The surface our binder covers is mostly helical: a patch rich in alanine, with glutamates at one end and a short stretch of loop at the other. It belongs to 5-carboxymethyl-2-hydroxymuconate Delta-isomerase from Streptomyces, and the binder is a nanobody. Every structure and binding effect you will hear about, however plausible, is computed rather than measured.

Here is the target: MPHLVLEYSGNVRDSFDPTAVLAEVHTALTTAGGFRPQDFKSRAVRLDTYAVGDGSREQSFANLDVRTFAGKSPETKAALAEAALAVLTRAFAQTMSETSCDVSVQVTELDRASYARARSEHA

And here is the starting nanobody: QVQLVESGGGLVQAGGSLRLSCAASGYTGSIVIVGWFRQAPGKEREGVAAMIARIGMTLYADSVKGRFTISRDKGKNTVYLQMDSLKPEDTATYYCAANPRISSGDLRLQWGQGTQVTVSS

The predicted pose of the binder on its target:
């Protein structure tokens, strides 16, 4: 843990590498929240089907869901959200300059009692 | 309504330095994230540096790490970009942007007008 989900509308104007953006997010969250880089499991999804506000073609969005165990202070969760938002604001700079674009980050807390995991180690 | 005014751009030779300033006015609330962006003609606007006010964390594009430094004068609501070891590739219009905190928690990115930086070889 944590699991990250970046979803964005297909009309974004930036030509970033999604893997590079996720790596920047991992670095920012590690600094802000004390996560270990090896613990992240992240994915990015460019959406073919979406609806934004009143349906204008020039509206776009990106949302990052940071899924982590419960127990972080409100201050820590705010710092995590702000750190990730700074990365996304950089990554979507062109879209934000050309369109009405909503970029948001949320921290979603999970109950440890309802989380199960199995791992393997292989060199 | 927050207004951002950039200054400090100009013409400089490669290897030189410039210091950009971004003065915020019009809203006395806290700024959550402040950053510098740049756009060269025909290119995408890209993020160069950012600062998260809550924790003082800074972020830099790989192309400027070690050469550029973002800083803040908390008392004057001014953000700086110190640009050292400038290269012709740094030629662009530089924009300041900020996400001020609005009482509803709605963070809206505000852009400045831009300042031109030209680095000659």
């Amino acid at each position: 843990m944590p699991h990250l989900v970046l979803e964005y509308s297909g009309n974004v104007r930036d030509s970033f590498d999604p893997t590079a953006v996720l790596a920047e997010v991992h670095t920012a969250l590690t600094t802000a929240g004390g996560f270990r880089p090896q613990d992240f499991k992240s994915r990015a999804v460019r959406l073919d089907t979406y609806a934004v506000g009143d349906g204008s073609r020039e509206q776009s969005f990106a949302n990052l869901d940071v899924r982590t165990f419960a127990g972080k202070s409100p201050e820590t969760k705010a710092a995590l959200a702000e750190a990730a938002l700074a990365v996304l604001t950089r990554a979507f700079a062109q879209t934000m300059s050309e369109t009405s674009c909503d970029v948001s980050v949320q921290v979603t807390e999970l109950d440890r009692a309802s989380y199960a995991r199995a791992r393997s180690e292989h060199a | 309504q927050v207004q951002l005014v950039e200054s400090g751009g100009g013409l400089v030779q490669a290897g030189g330095s410039l210091r950009l300033s971004c003065a915020a006015s019009g809203y006395t609330g806290s700024i959550v994230i402040v950053g510098w962006f740049r756009q060269a003609p025909g290119k995408e606007r890209e993020g160069v540096a950012a600062m998260i006010a809550r924790i003082g964390m800074t972020l830099y594009a790989d192309s400027v790490k070690g050469r550029f430094t973002i800083s803040r004068d908390k008392g004057k609501n001014t953000v700086y970009l110190q640009m050292d070891s400038l290269k012709p590739e740094d030629t662009a219009t530089y924009y300041c942007a900020a996400n001020p905190r609005i009482s509803s928690g709605d963070l809206r990115l505000q852009w400045g007008q831009g300042t031109q930086v030209t680095v000659s070889s």

Numbering runs sequentially along each chain, with no antibody scheme. Each design is made from, and compared with, the best so far, which we call the parent sequence.

We begin in CDR2, where M57L is predicted to leave binding about unchanged. Methionine touches the target's A28, T31 and A83, and leucine reaches only A28 and T31. Another hydrophobic side chain seems to serve, but the parent sequence stays.

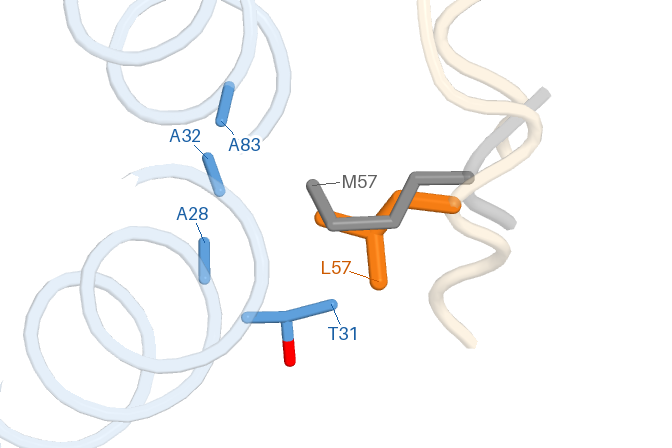
M57L near target A28, T31, A32 and A83, with the old side chain gray, the new one orange and target residues blue. Dashes in these pictures mark polar contacts in a single prediction; a bond that most other predictions lack is treated as absent in the text.

Next we pair R54M with I55W, both in CDR2, and the prediction is far worse. The binder's R54 forms salt bridges with target E75 and E82, while I55 rests against target A32 and A79. The variant finds no reliable binding position. Lost charge or added bulk could be responsible.

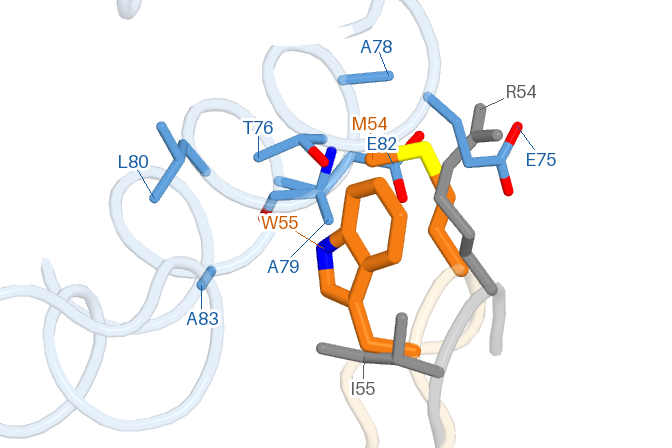
R54M and I55W, overlaid on the earlier pose, near target E75, A79 and E82.

If we introduce V32N in CDR1 and I52D in CDR2, binding is expected to weaken sharply. Both original residues touch target E82, and I52 also covers A83 and A86. Now the placement is uncertain. Aspartate may be repelled by that glutamate, though we cannot separate the swaps.

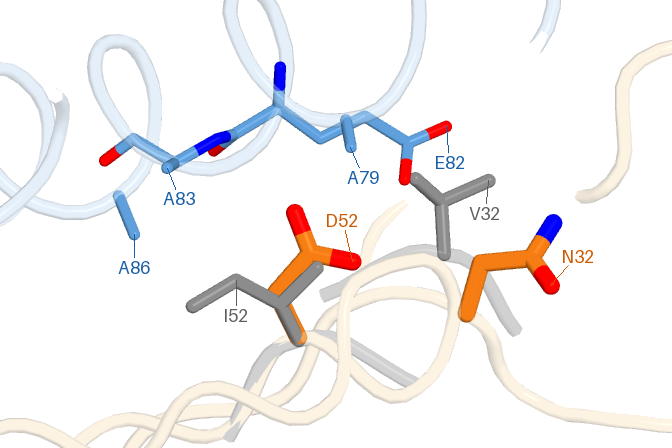
V32N and I52D, overlaid on the earlier pose, near target E82, A83 and A86.

For predicted binding, V32R with R54N is highly detrimental, and no convincing complex emerges. The binder loses the valine against target E82 and the arginine bridging E75 and E82. A new arginine at position 32 apparently cannot compensate.

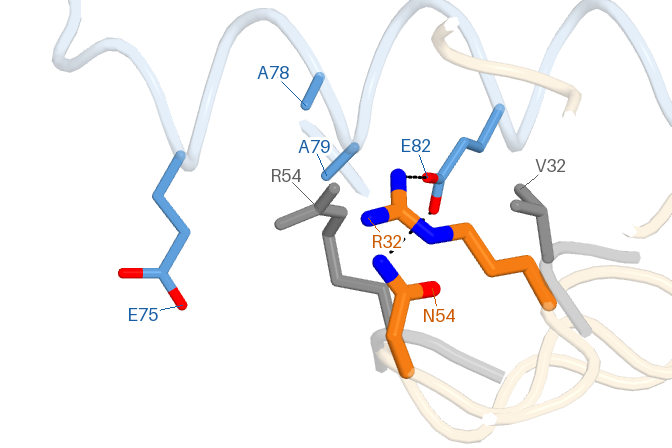
V32R and R54N near target E75, A78, A79 and E82.

Carrying L59G in CDR2, the nanobody is probably a much weaker binder than the parent sequence. Leucine lies against target A86. Glycine has no side chain to offer and may loosen the backbone, and the binder's position becomes unclear.

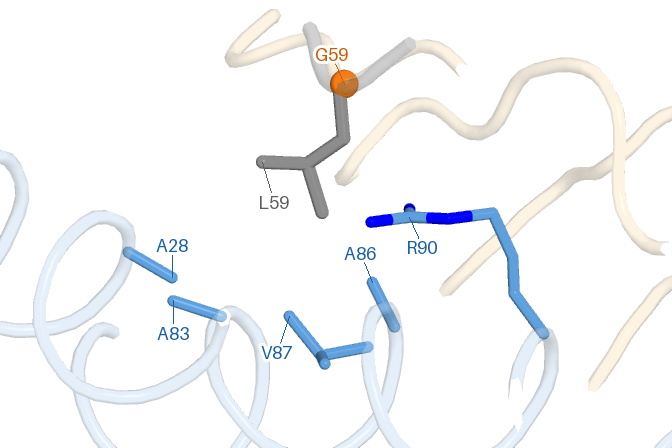
L59G near target A86, V87 and R90.

With R54L alone, the binder is predicted to hold the target far less avidly, with no dependable pose. Leucine might cover target A78 and A79 as arginine does, but it cannot form salt bridges with E75 and E82. All our replacements here remove the positive charge, which suggests that it matters.

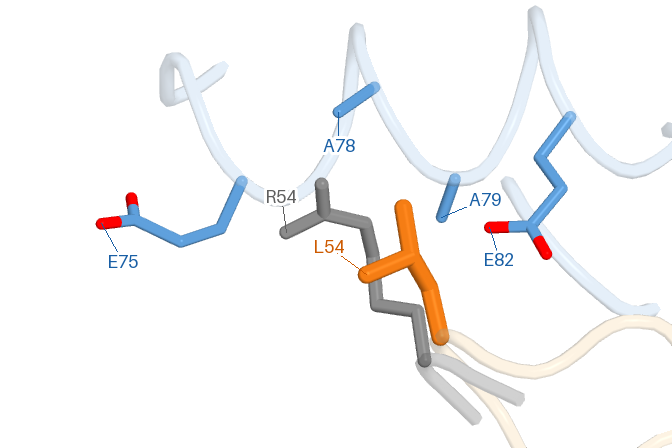
R54L near target E75, A78, A79 and E82.

L59A greatly weakens predicted binding, again leaving the placement unresolved. Alanine is less flexible than glycine, so the likelier shared problem is losing the leucine's reach to target A86.

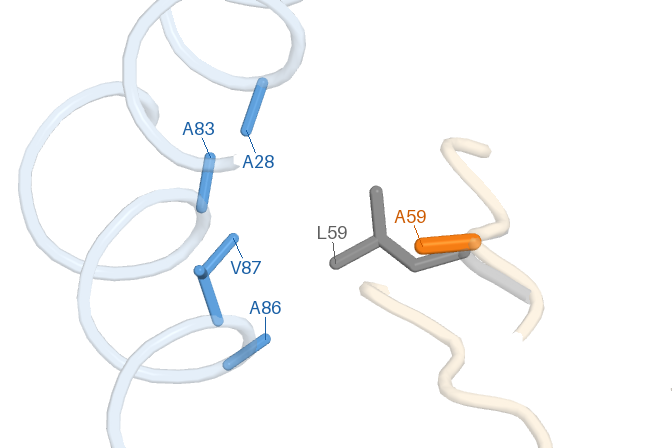
L59A, overlaid on the earlier pose, near target A28, A83, A86 and V87.

Now compare I52V with the parent sequence: the prediction is better. Valine keeps target E82 but gives up A83 and A86. Elsewhere, the binder's L59 gains target V87, its I33 loses E82, and its I55 loses A79. These contacts do not readily explain the gain; perhaps the smaller residue lets the loop settle. We carry I52V forward.

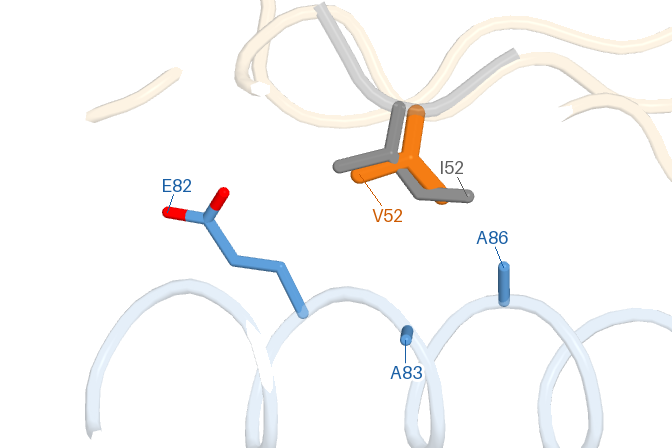
I52V near target E82, A83 and A86.

Introduce V32I and L59F, and modelled binding falls steeply. Position 32 still touches target E82. Leucine at 59 now lies against target A86, V87 and R90, whereas phenylalanine trades R90 for A28 and A83. The binder's I55 and M57 also pick up target A79 and A32, respectively. Touching more of the target need not mean fitting it better.

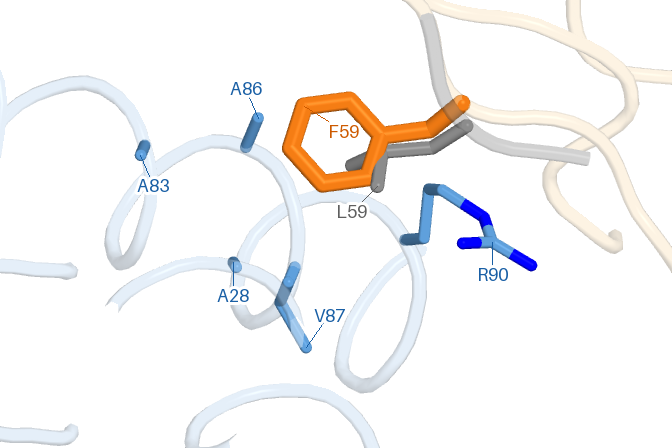
L59F near target A28, A83, A86, V87 and R90.

V32T with L59F is very harmful to predicted binding. Threonine keeps target E82, and the ring adds A28 to the leucine's contacts. The binder's I55 and M57 make the same gains, but R101 in CDR3 loses its salt bridge to target E82. Phenylalanine is common to both designs, so it is a suspect, though never tested alone.

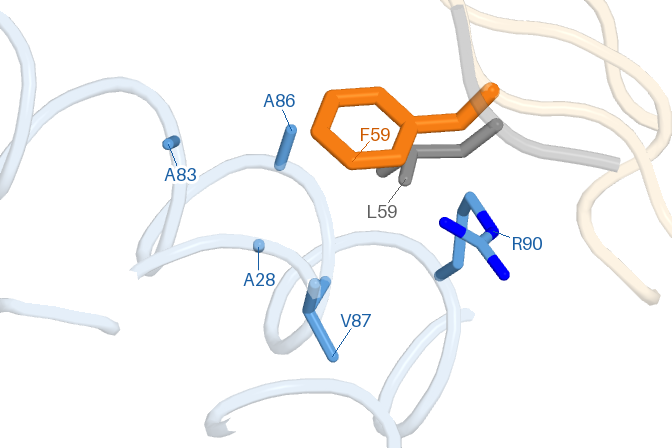
L59F near target A28, A83, A86, V87 and R90.

With M57F and, in CDR3, L109T, we probably have a much weaker binder than the parent sequence. Phenylalanine keeps target A28 and T31 but loses A83, a loss leucine tolerated. Threonine only grazes target M96, where L109 covers both T89 and M96. That lost hydrophobic cover is a plausible cause, but so is the ring's bulk.

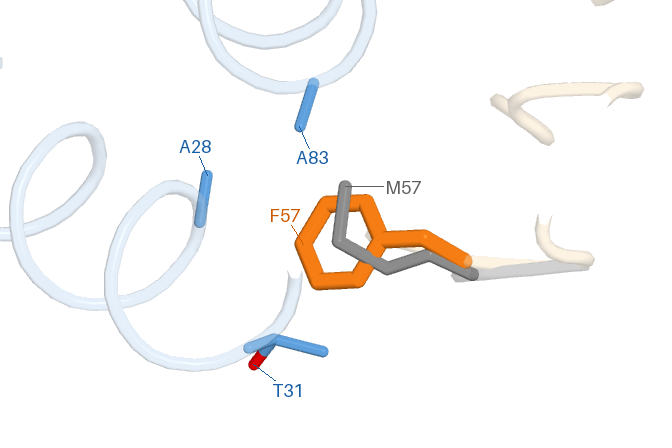
M57F near target A28, T31 and A83.

With I33F in CDR1 and L59M, the binder is expected to grip the target more avidly. Position 33 moves from target L85 and A86 to A86 and T89, where a ring may lie well along the helix. Methionine keeps the leucine's contacts with target A86, V87 and R90, and the binder's V52 reaches A83. Both swaps join the parent sequence.

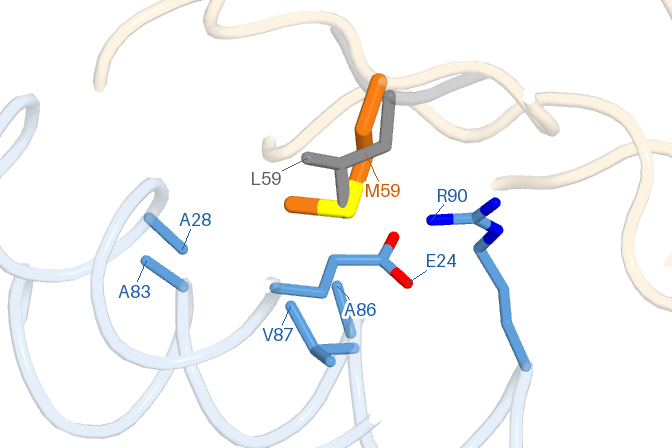
L59M near target A83, A86, V87 and R90.

A53I with M59L, both in CDR2, leaves predicted binding about the same. Neither residue at 53 makes steady contact, and leucine touches target A86, V87 and R90 just as methionine does. This hints that I33F supplied the previous gain, although A53I clouds the comparison. We keep the parent sequence.

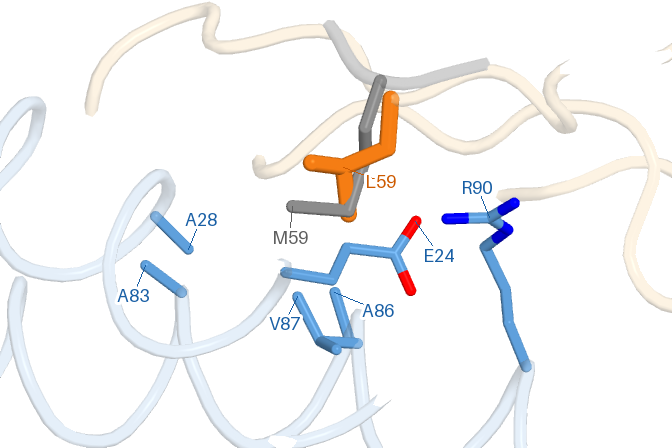
M59L near target A83, A86, V87 and R90.

Set against the parent sequence, V52D is computed to be far worse. Valine sits against target E82 and A83, and with aspartate no trustworthy complex forms. This time the swap stands alone, supporting the idea that negative charge is unwelcome beside that glutamate.

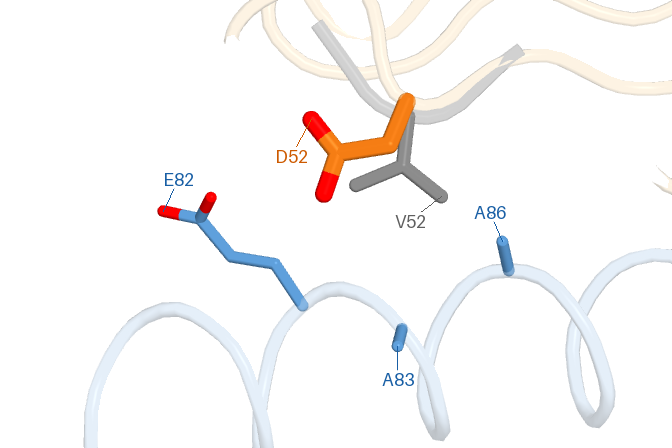
V52D, overlaid on the earlier pose, near target E82, A83 and A86.

If we put in M57N, binding is expected to drop severely. Methionine covers target A28, T31 and A83, while the asparagine variant has no clear pose. Since leucine was tolerated, this largely nonpolar patch probably suits a hydrophobic side chain better than a short amide.

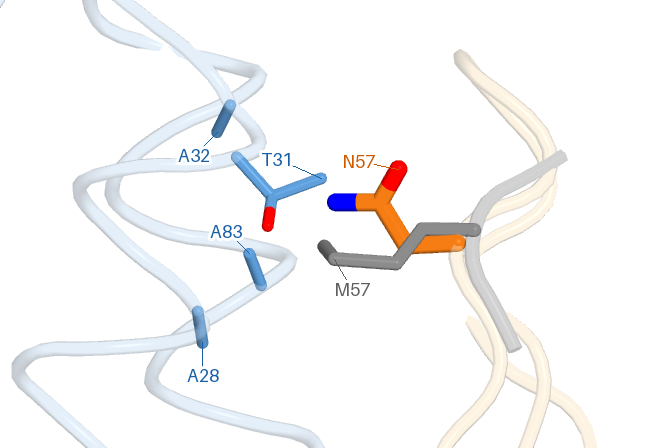
M57N near target A28, T31, A32 and A83.

As far as modelled binding goes, F33Y with L109A is strongly detrimental, and the binder cannot be placed reliably. Tyrosine adds a hydroxyl to the ring against target A86 and T89, and alanine removes most of the side chain covering T89 and M96. Either could be costly.

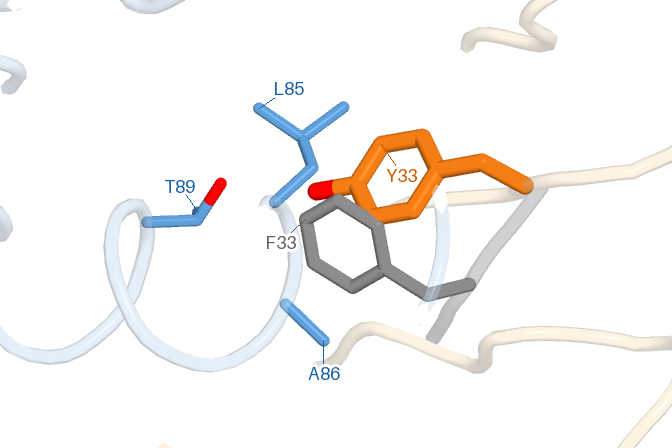
F33Y near target L85, A86 and T89.

Our best design, then, carries I33F, I52V and L59M. It is predicted to bind far better than the start, with a confidently modelled interface.

Its sequence is: QVQLVESGGGLVQAGGSLRLSCAASGYTGSIVFVGWFRQAPGKEREGVAAMVARIGMTMYADSVKGRFTISRDKGKNTVYLQMDSLKPEDTATYYCAANPRISSGDLRLQWGQGTQVTVSS

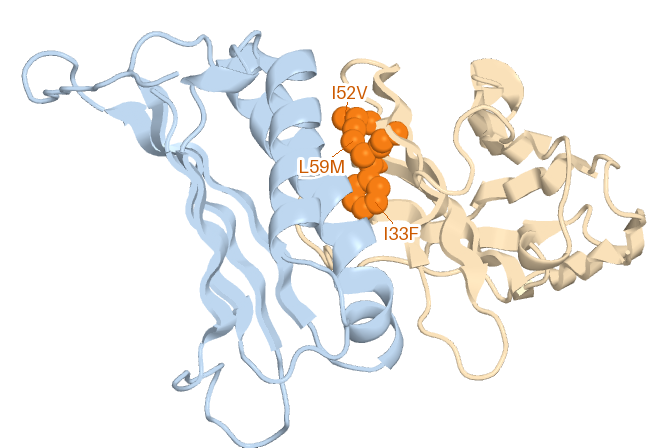
The final complex, with the target pale blue, the binder pale orange and side chains that differ from the start as orange spheres.

So what does this target want? At the acidic end, the predictions favor the binder's R54 bridging target E75 and E82, with R101 also pairing with E82. Along the helices they favor hydrophobic side chains: valine at binder position 52, methionine or leucine at 57 and 59, and probably phenylalanine at 33. They support retaining V32, I55 and L109, though these were only changed in pairs.

The framework contributes too, although no swap tests it. The binder's F37 lies against target T89, R90 and A93, and its W111 against M96 and S97. Its Q39 and the backbone of R45 hydrogen-bond to target Q94, and its E44 to S15, despite the like charge of target D14 nearby.

The predictions argue against losing the arginine at binder position 54, placing aspartate at 52 or asparagine at 57, and shrinking 59 to alanine or glycine. More tentatively, they discourage aromatic rings at 55, 57 and 59, tyrosine at 33, and a smaller side chain at 109.